Designing a minibinder against a pteridine diphosphokinase

A phenylalanine, set in a loop just beyond a valine and a threonine, marked the binding site on 2-amino-4-hydroxy-6-hydroxymethyldihydropteridine diphosphokinase from a Chromatiales bacterium. All structures and binding effects described here came from prediction rather than measurement.

Target sequence: MAKAYVSVGSNIDREKNVAAALERMKAEVGELECSRIWETTAVGFEGDAFYNLVVAFDTALSPQELAGLLRSMEDELGRDRSGGKFSSRSMDLDLLLYDDLILDEDGLTLPRPEILEYAFVLCPLAEIAGSIKHPVTGFTFAMIWDQFDPTSQPMWPVDH

Starting 68-residue binder: MSLEYLRLLFRIALKFNGGDPDEALEKFEDMVERVLEQRDPEESDRLFREMYDEVMRLYEEVKRRLER

Here is the predicted structure of the unmutated complex.
């Protein structure tokens, strides 16, 4: 069994689509540990605000099998990925970490570089994995988040 | 592994070493070693060479600013 972390994001019917994604993931991989859901602005492109969170779970799937499963869920929940960037994102499911594995092959890079670039990935990841070290840098995600400029990418927790 | 990701790693190393480019370079080299250990040695040597010029450019840029 390995510990995996996955970023979940949606800016189309985001409450419904996030709930559907979490239900499907639980059915496929079992119990999920979830960060809070955060409302975030679109970064690097035009679009409505996102809901973003990170989930963690134990899995017997290989990194490649898990990445394939996540892609299959995106296709099902996203309807039409072939629409390119002119389509808003009904569902983004991205593998962030797989234990402390460092990998860059077959279109899969772990740890996912976006962890270090975007608050909408790092903030929820640090919330549930703050004491875990980033496998390449050797710093904990809490330490990396503490040094991140929170005003550069605004985000808010989604409460009731 | 993109050059943009390597630039990000070096900037993180710099931030956690108080802006000291020599300490940052040491930490950065450790990070790169971890990344390259997962690869074939010949591929690792080629990738390191391609990356080296960019990282040294960043190192020299930071060092010049500190000397002023």

The binder's first helix lay against the target's Pro113, Leu116 and Phe139, while its second ran past Val136 and Thr137 toward Ile102 and Asp104. Each variant was made from, and compared with, the best design so far, called the incumbent. Mutations were always in the binder.

Variant 1. The model suggested that phenylalanine in place of Val35 left affinity about where it was. The larger side chain traded the target's Val136 for Ile102 and Asp104, apparently an even exchange, and the starting design remained the incumbent.

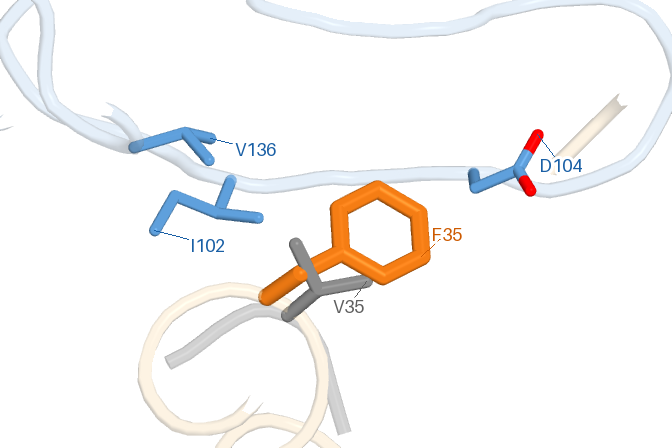
Phenylalanine in place of Val35 near target Ile102, Asp104 and Val136, with the old side chain gray, the new one orange and target residues blue. Each close-up shows one of several predicted models, with close polar atoms joined by dashes; a bond that most other predictions lack is treated as absent in the text.

Variant 2. Modeling suggested that, with arginine in place of Leu8 and leucine in place of Met31, the binder lost much of its affinity. No reliable complex emerged. Leu8 had rested on the target's Leu116 and Glu117, and Met31 on Val136 and Thr137, so either mutation could have disturbed the packing.

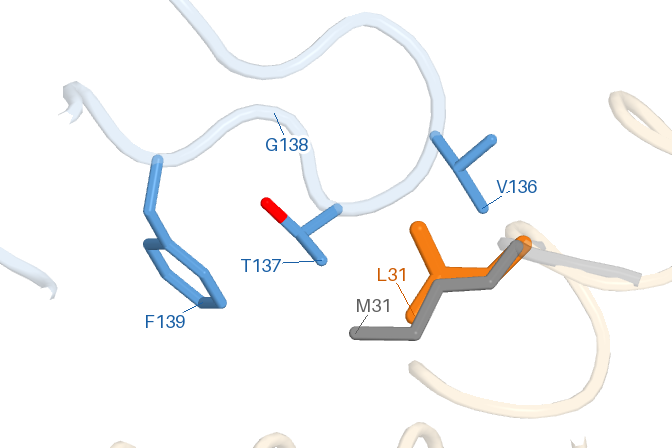
Leucine in place of Met31, overlaid on the earlier pose beside target Val136, Thr137 and Phe139.

Variant 3. Introduced into the incumbent, phenylalanine in place of Leu8 and lysine in place of Arg34 produced a large predicted loss of binding. The binder's placement was uncertain. The ring may have crowded the target's Leu116, or lysine may have failed to reproduce arginine's hydrogen bond to the Val136 backbone.

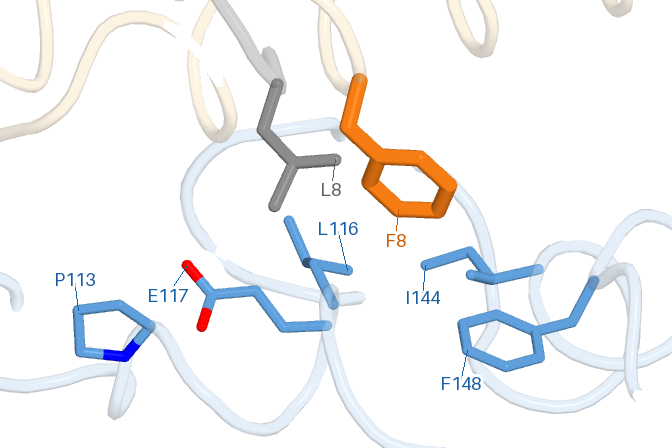
Phenylalanine in place of Leu8 near target Pro113, Leu116 and Glu117.

Variant 4. Our model estimated that methionine in place of Ile12 did not appreciably change binding. The longer chain kept the target's Leu116 and Phe139 and also reached Thr137 and Ile144. Extra reach alone seemed insufficient, and the mutation was not kept.

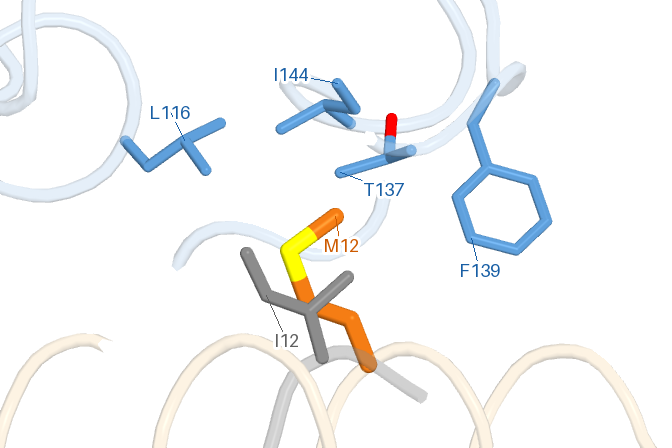
Methionine in place of Ile12 among target Leu116, Thr137, Phe139 and Ile144.

Variant 5. The model suggested that isoleucine in place of Leu8, with serine in place of Gln38, left affinity far lower. It could not settle on a pose. Gln38 had touched the target's Ile102, and isoleucine branches closer to the backbone than leucine. Three heavy predicted losses now shared a mutation at Leu8, suggesting a need for its shape, though none isolated it.

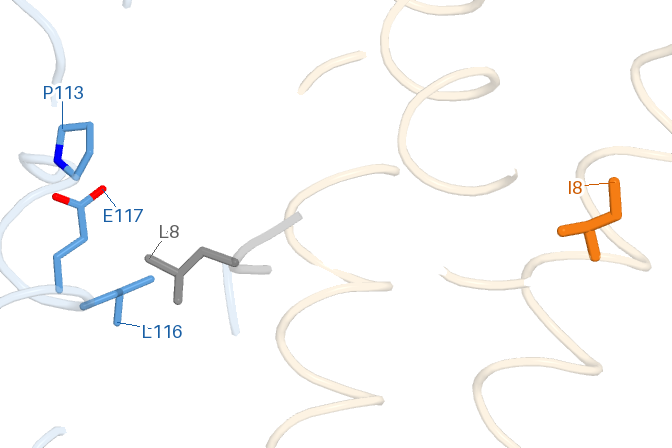
Isoleucine in place of Leu8, overlaid on the earlier pose beside target Pro113, Leu116 and Glu117.

Variant 6. Modeling suggested that, with proline in place of Phe16, the binder lost a great deal of affinity. No trustworthy pose was found. Proline removed a ring that had covered the target's Phe139, Met143, Ile144 and Gln147 and, lacking a backbone amide hydrogen, may also have distorted the first helix.

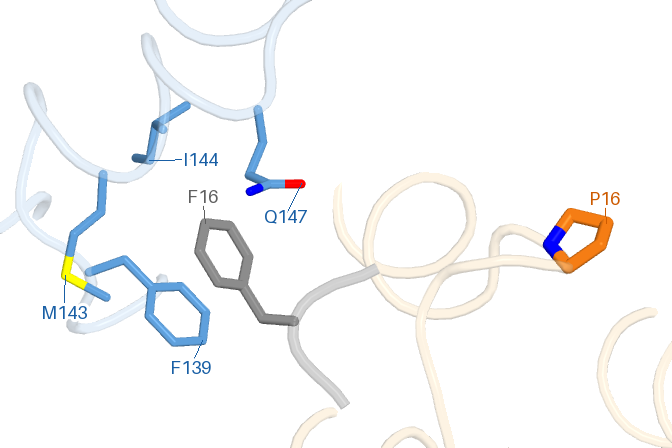
Proline in place of Phe16, overlaid on the earlier pose beside target Phe139, Met143, Ile144 and Gln147.

Variant 7. Introduced into the incumbent, arginine in place of Tyr5 produced a predicted loss of binding. It kept the target's Pro113 and formed a salt bridge with Glu117, but gave up Leu116. Binder Met1 and Leu9 also lost their contacts. The charge pair apparently did not repay the lost packing.

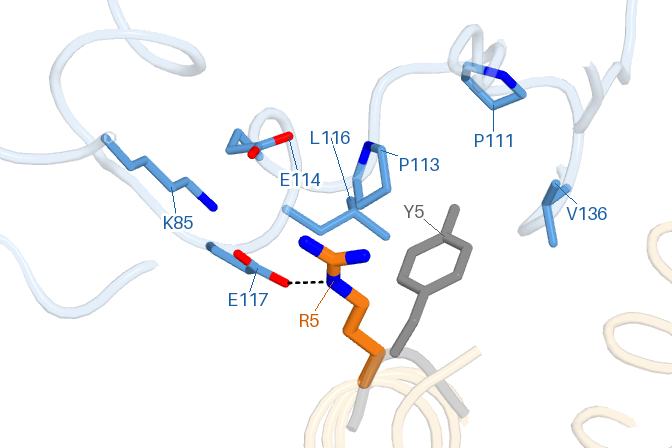
Arginine in place of Tyr5 near target Pro113, Leu116 and Glu117.

Variant 8. Our model estimated that phenylalanine in place of Ile12, with methionine in place of Phe16, boosted binding. Phe12 added the target's Thr137 and Ile144 to Leu116 and Phe139, while Met16 retained only Phe139 and Gln147. Moving the ring one helical turn may have filled this hydrophobic patch better, though neither mutation could be credited alone. This variant became the incumbent.

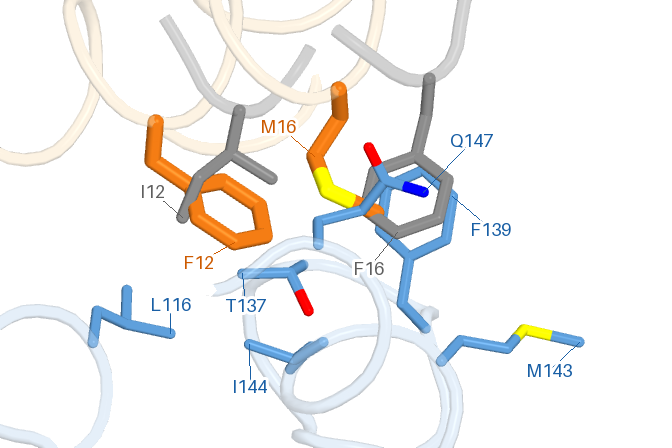
Phenylalanine in place of Ile12 and methionine in place of Phe16, near target Leu116, Phe139, Ile144 and Gln147.

Variant 9. The model suggested that arginine in place of Glu4 left affinity essentially unchanged. Glutamate had made no lasting contact, whereas arginine paired with the target's Glu117. Competition from water may have made this salt bridge worth little, and the mutation was not kept.

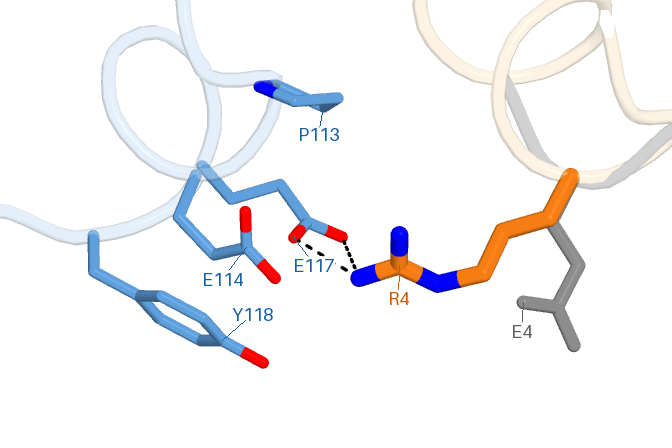
Arginine in place of Glu4 near target Pro113, Glu114 and Glu117.

Variant 10. Modeling suggested that, with arginine in place of Met1, the binder lost affinity. The backbone hydrogen bond from this position to the target's Asp104 disappeared, and arginine found no stable partner. The side chain may have influenced how the binder's terminus lay.

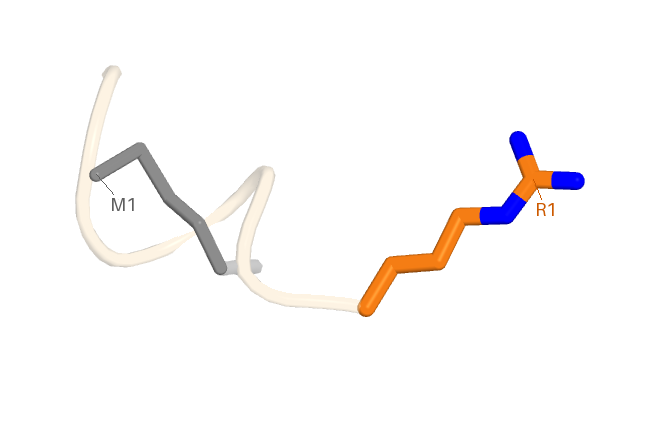
Arginine in place of Met1, with the earlier binder overlaid on the new pose and no target residue close enough to draw.

Variant 11. Introduced into the incumbent, histidine in place of Met16 and phenylalanine in place of Arg39 produced a predicted drop in binding. Histidine still met the target's Phe139 and Gln147, but Phe39 only grazed Asp104, where arginine had made a salt bridge and a backbone hydrogen bond. Losing those bonds was a plausible cause, although histidine's polarity may have contributed.

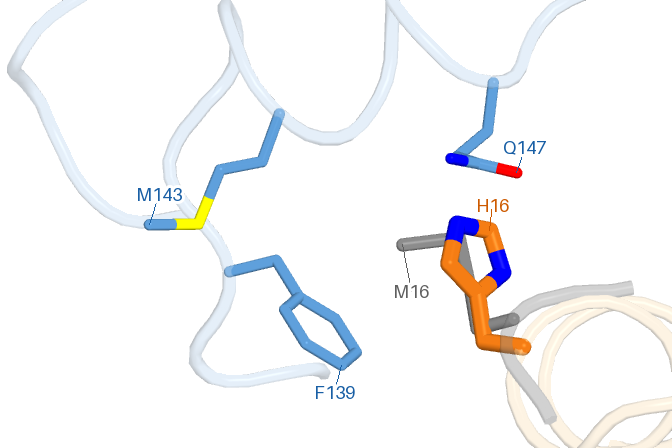
Histidine in place of Met16 near target Phe139, Met143 and Gln147.

Variant 12. Our model estimated that leucine in place of Met16 diminished binding. Leucine touched the same target residues, Phe139 and Gln147, but binder Phe12 lost Leu116, and hydrogen bonds shifted elsewhere. The branched side chain may have seated the helix less well than flexible methionine.

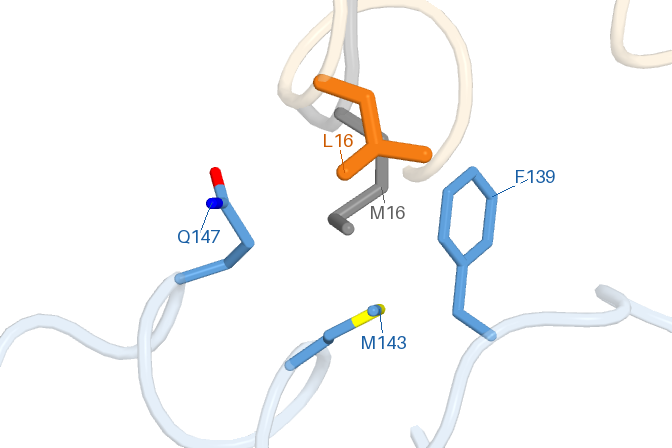
Leucine in place of Met16 near target Phe139, Met143 and Gln147.

Variant 13. The model suggested that methionine in place of Lys27 left affinity higher than before. Methionine gave up lysine's contact with the target's Thr137, including a backbone hydrogen bond, but stayed against Phe139. Removing a charge beside that ring may have helped. Binder Tyr5 and Leu9 also gained contacts, and this variant became the incumbent.

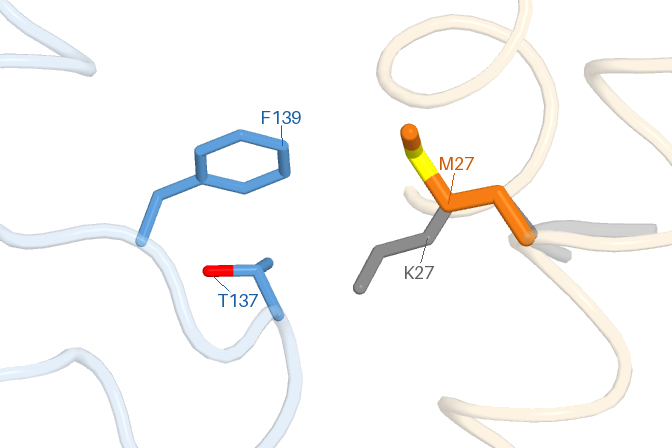
Methionine in place of Lys27 beside target Thr137 and Phe139.

Variant 14. Modeling suggested that, with tyrosine in place of Phe10, the binder retained about the same affinity. Neither ring consistently touched the target, so the added hydroxyl presumably had little to act on. The incumbent stood.

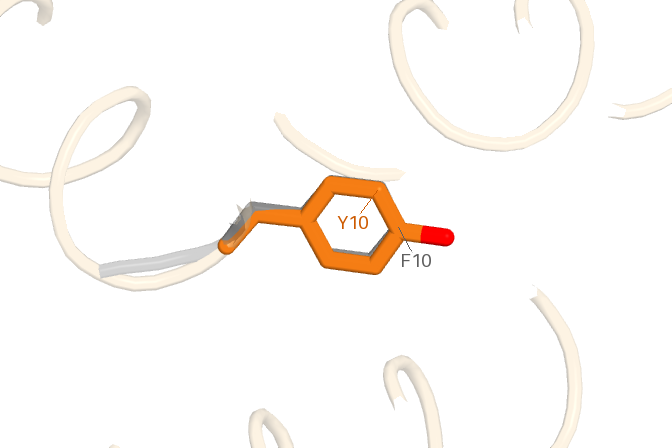
Tyrosine in place of Phe10, with no target residue close enough to draw.

Variant 15. Introduced into the incumbent, histidine in place of Phe12 and serine in place of Met31 produced a predicted loss of binding. His12 no longer reached the target's Phe139, and Ser31 lost Thr137 while gaining a hydrogen bond to the Val136 backbone. Both mutations put smaller, polar groups against largely nonpolar surface, and either could have been responsible.

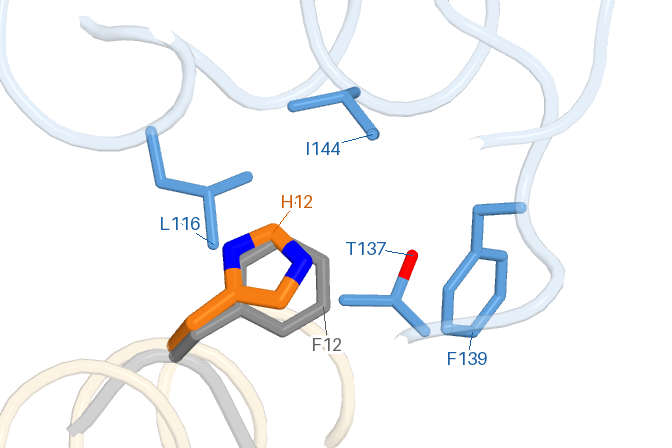
Histidine in place of Phe12 among target Leu116, Thr137, Phe139 and Ile144.

Variant 16. Our model estimated that lysine in place of Met31 greatly diminished binding. Lysine kept the target's Thr137 but left Val136, and binder Arg34 and Gln38 lost hydrogen bonds to the target backbone. A charge here probably unsettled the second helix against the loop.

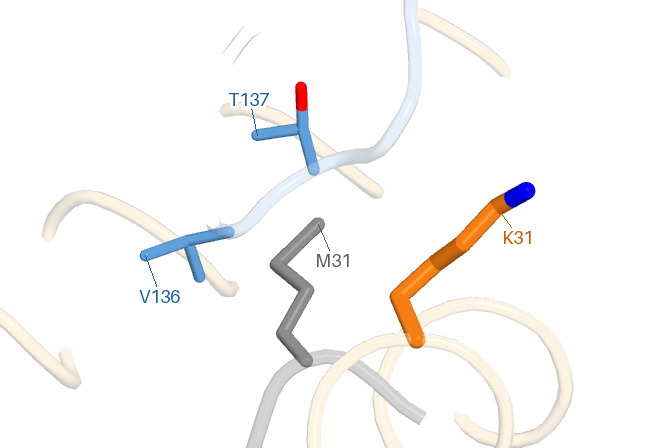
Lysine in place of Met31 beside target Val136 and Thr137.

Variant 17. The model suggested that proline in place of Met27 left affinity roughly where it was, despite proline's tendency to disrupt helices. Contact with the target's Phe139 vanished, hinting that variant 13 owed more to removing lysine than to methionine's packing. Met27 was retained.

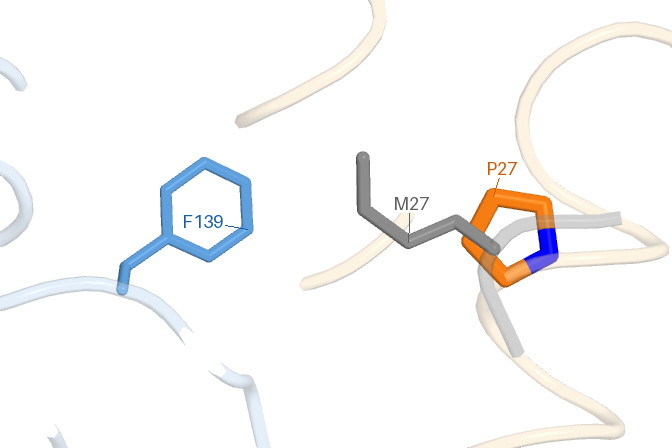
Proline in place of Met27 near target Phe139.

Variant 18. Modeling suggested that, with alanine in place of Gln38, the binder gained affinity. Alanine still touched the target's Ile102 but gave up Leu101 and hydrogen bonds to the Asp100 and Ile102 backbones. Binder Val35 now met Asp104, and Arg39 regained its salt bridge there. A small, helix-favoring residue may have let the second helix settle better. This variant became the incumbent.

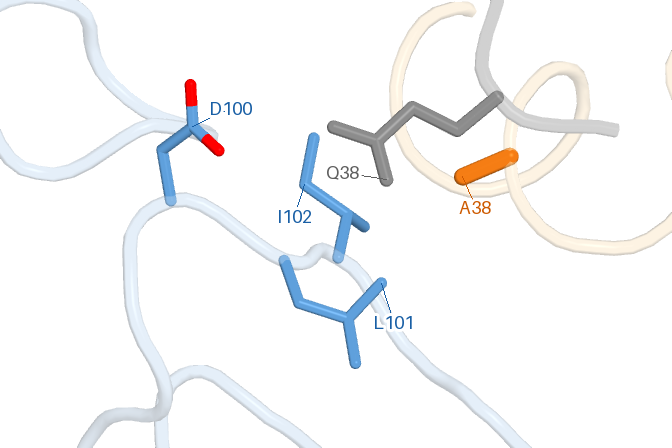
Alanine in place of Gln38 beside target Asp100, Leu101 and Ile102.

Variant 18 was the best design overall, carrying Phe12, Met16, Met27 and Ala38. Its interface was modeled with confidence, and it was predicted to bind far better than the starting design.

Final binder: MSLEYLRLLFRFALKMNGGDPDEALEMFEDMVERVLEARDPEESDRLFREMYDEVMRLYEEVKRRLER

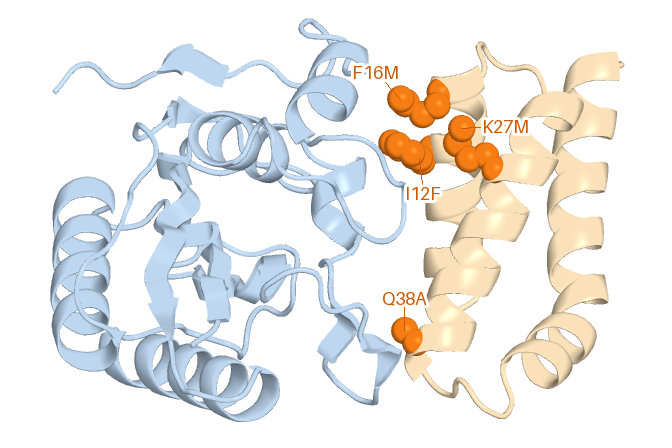
The final complex, with the target pale blue, the binder pale orange and side chains that differ from the start as orange spheres.

For this target, the predictions favored a nonpolar center. Binder Phe12 spanned the target's Leu116, Thr137, Phe139 and Ile144, flexible Met16 flanked it, and Met31 covered Val136 and Thr137. Aromatic Tyr5 and, on less direct evidence, Leu8 suited the surface around the target's Pro113. At binder position 27 they favored an uncharged residue, and at 38 a small one. Met1 and Arg39, bonded to the target's Asp104, and Arg34, bonded to the Val136 backbone, appeared worth keeping, though the arginines were never mutated alone.

The predictions disfavored lysine at binder position 31, arginine at 1 or 5, and proline or leucine at 16. New salt bridges to the target's Glu117 brought no predicted gain, and hydrogen bonds from binder positions 27 and 38 appeared expendable.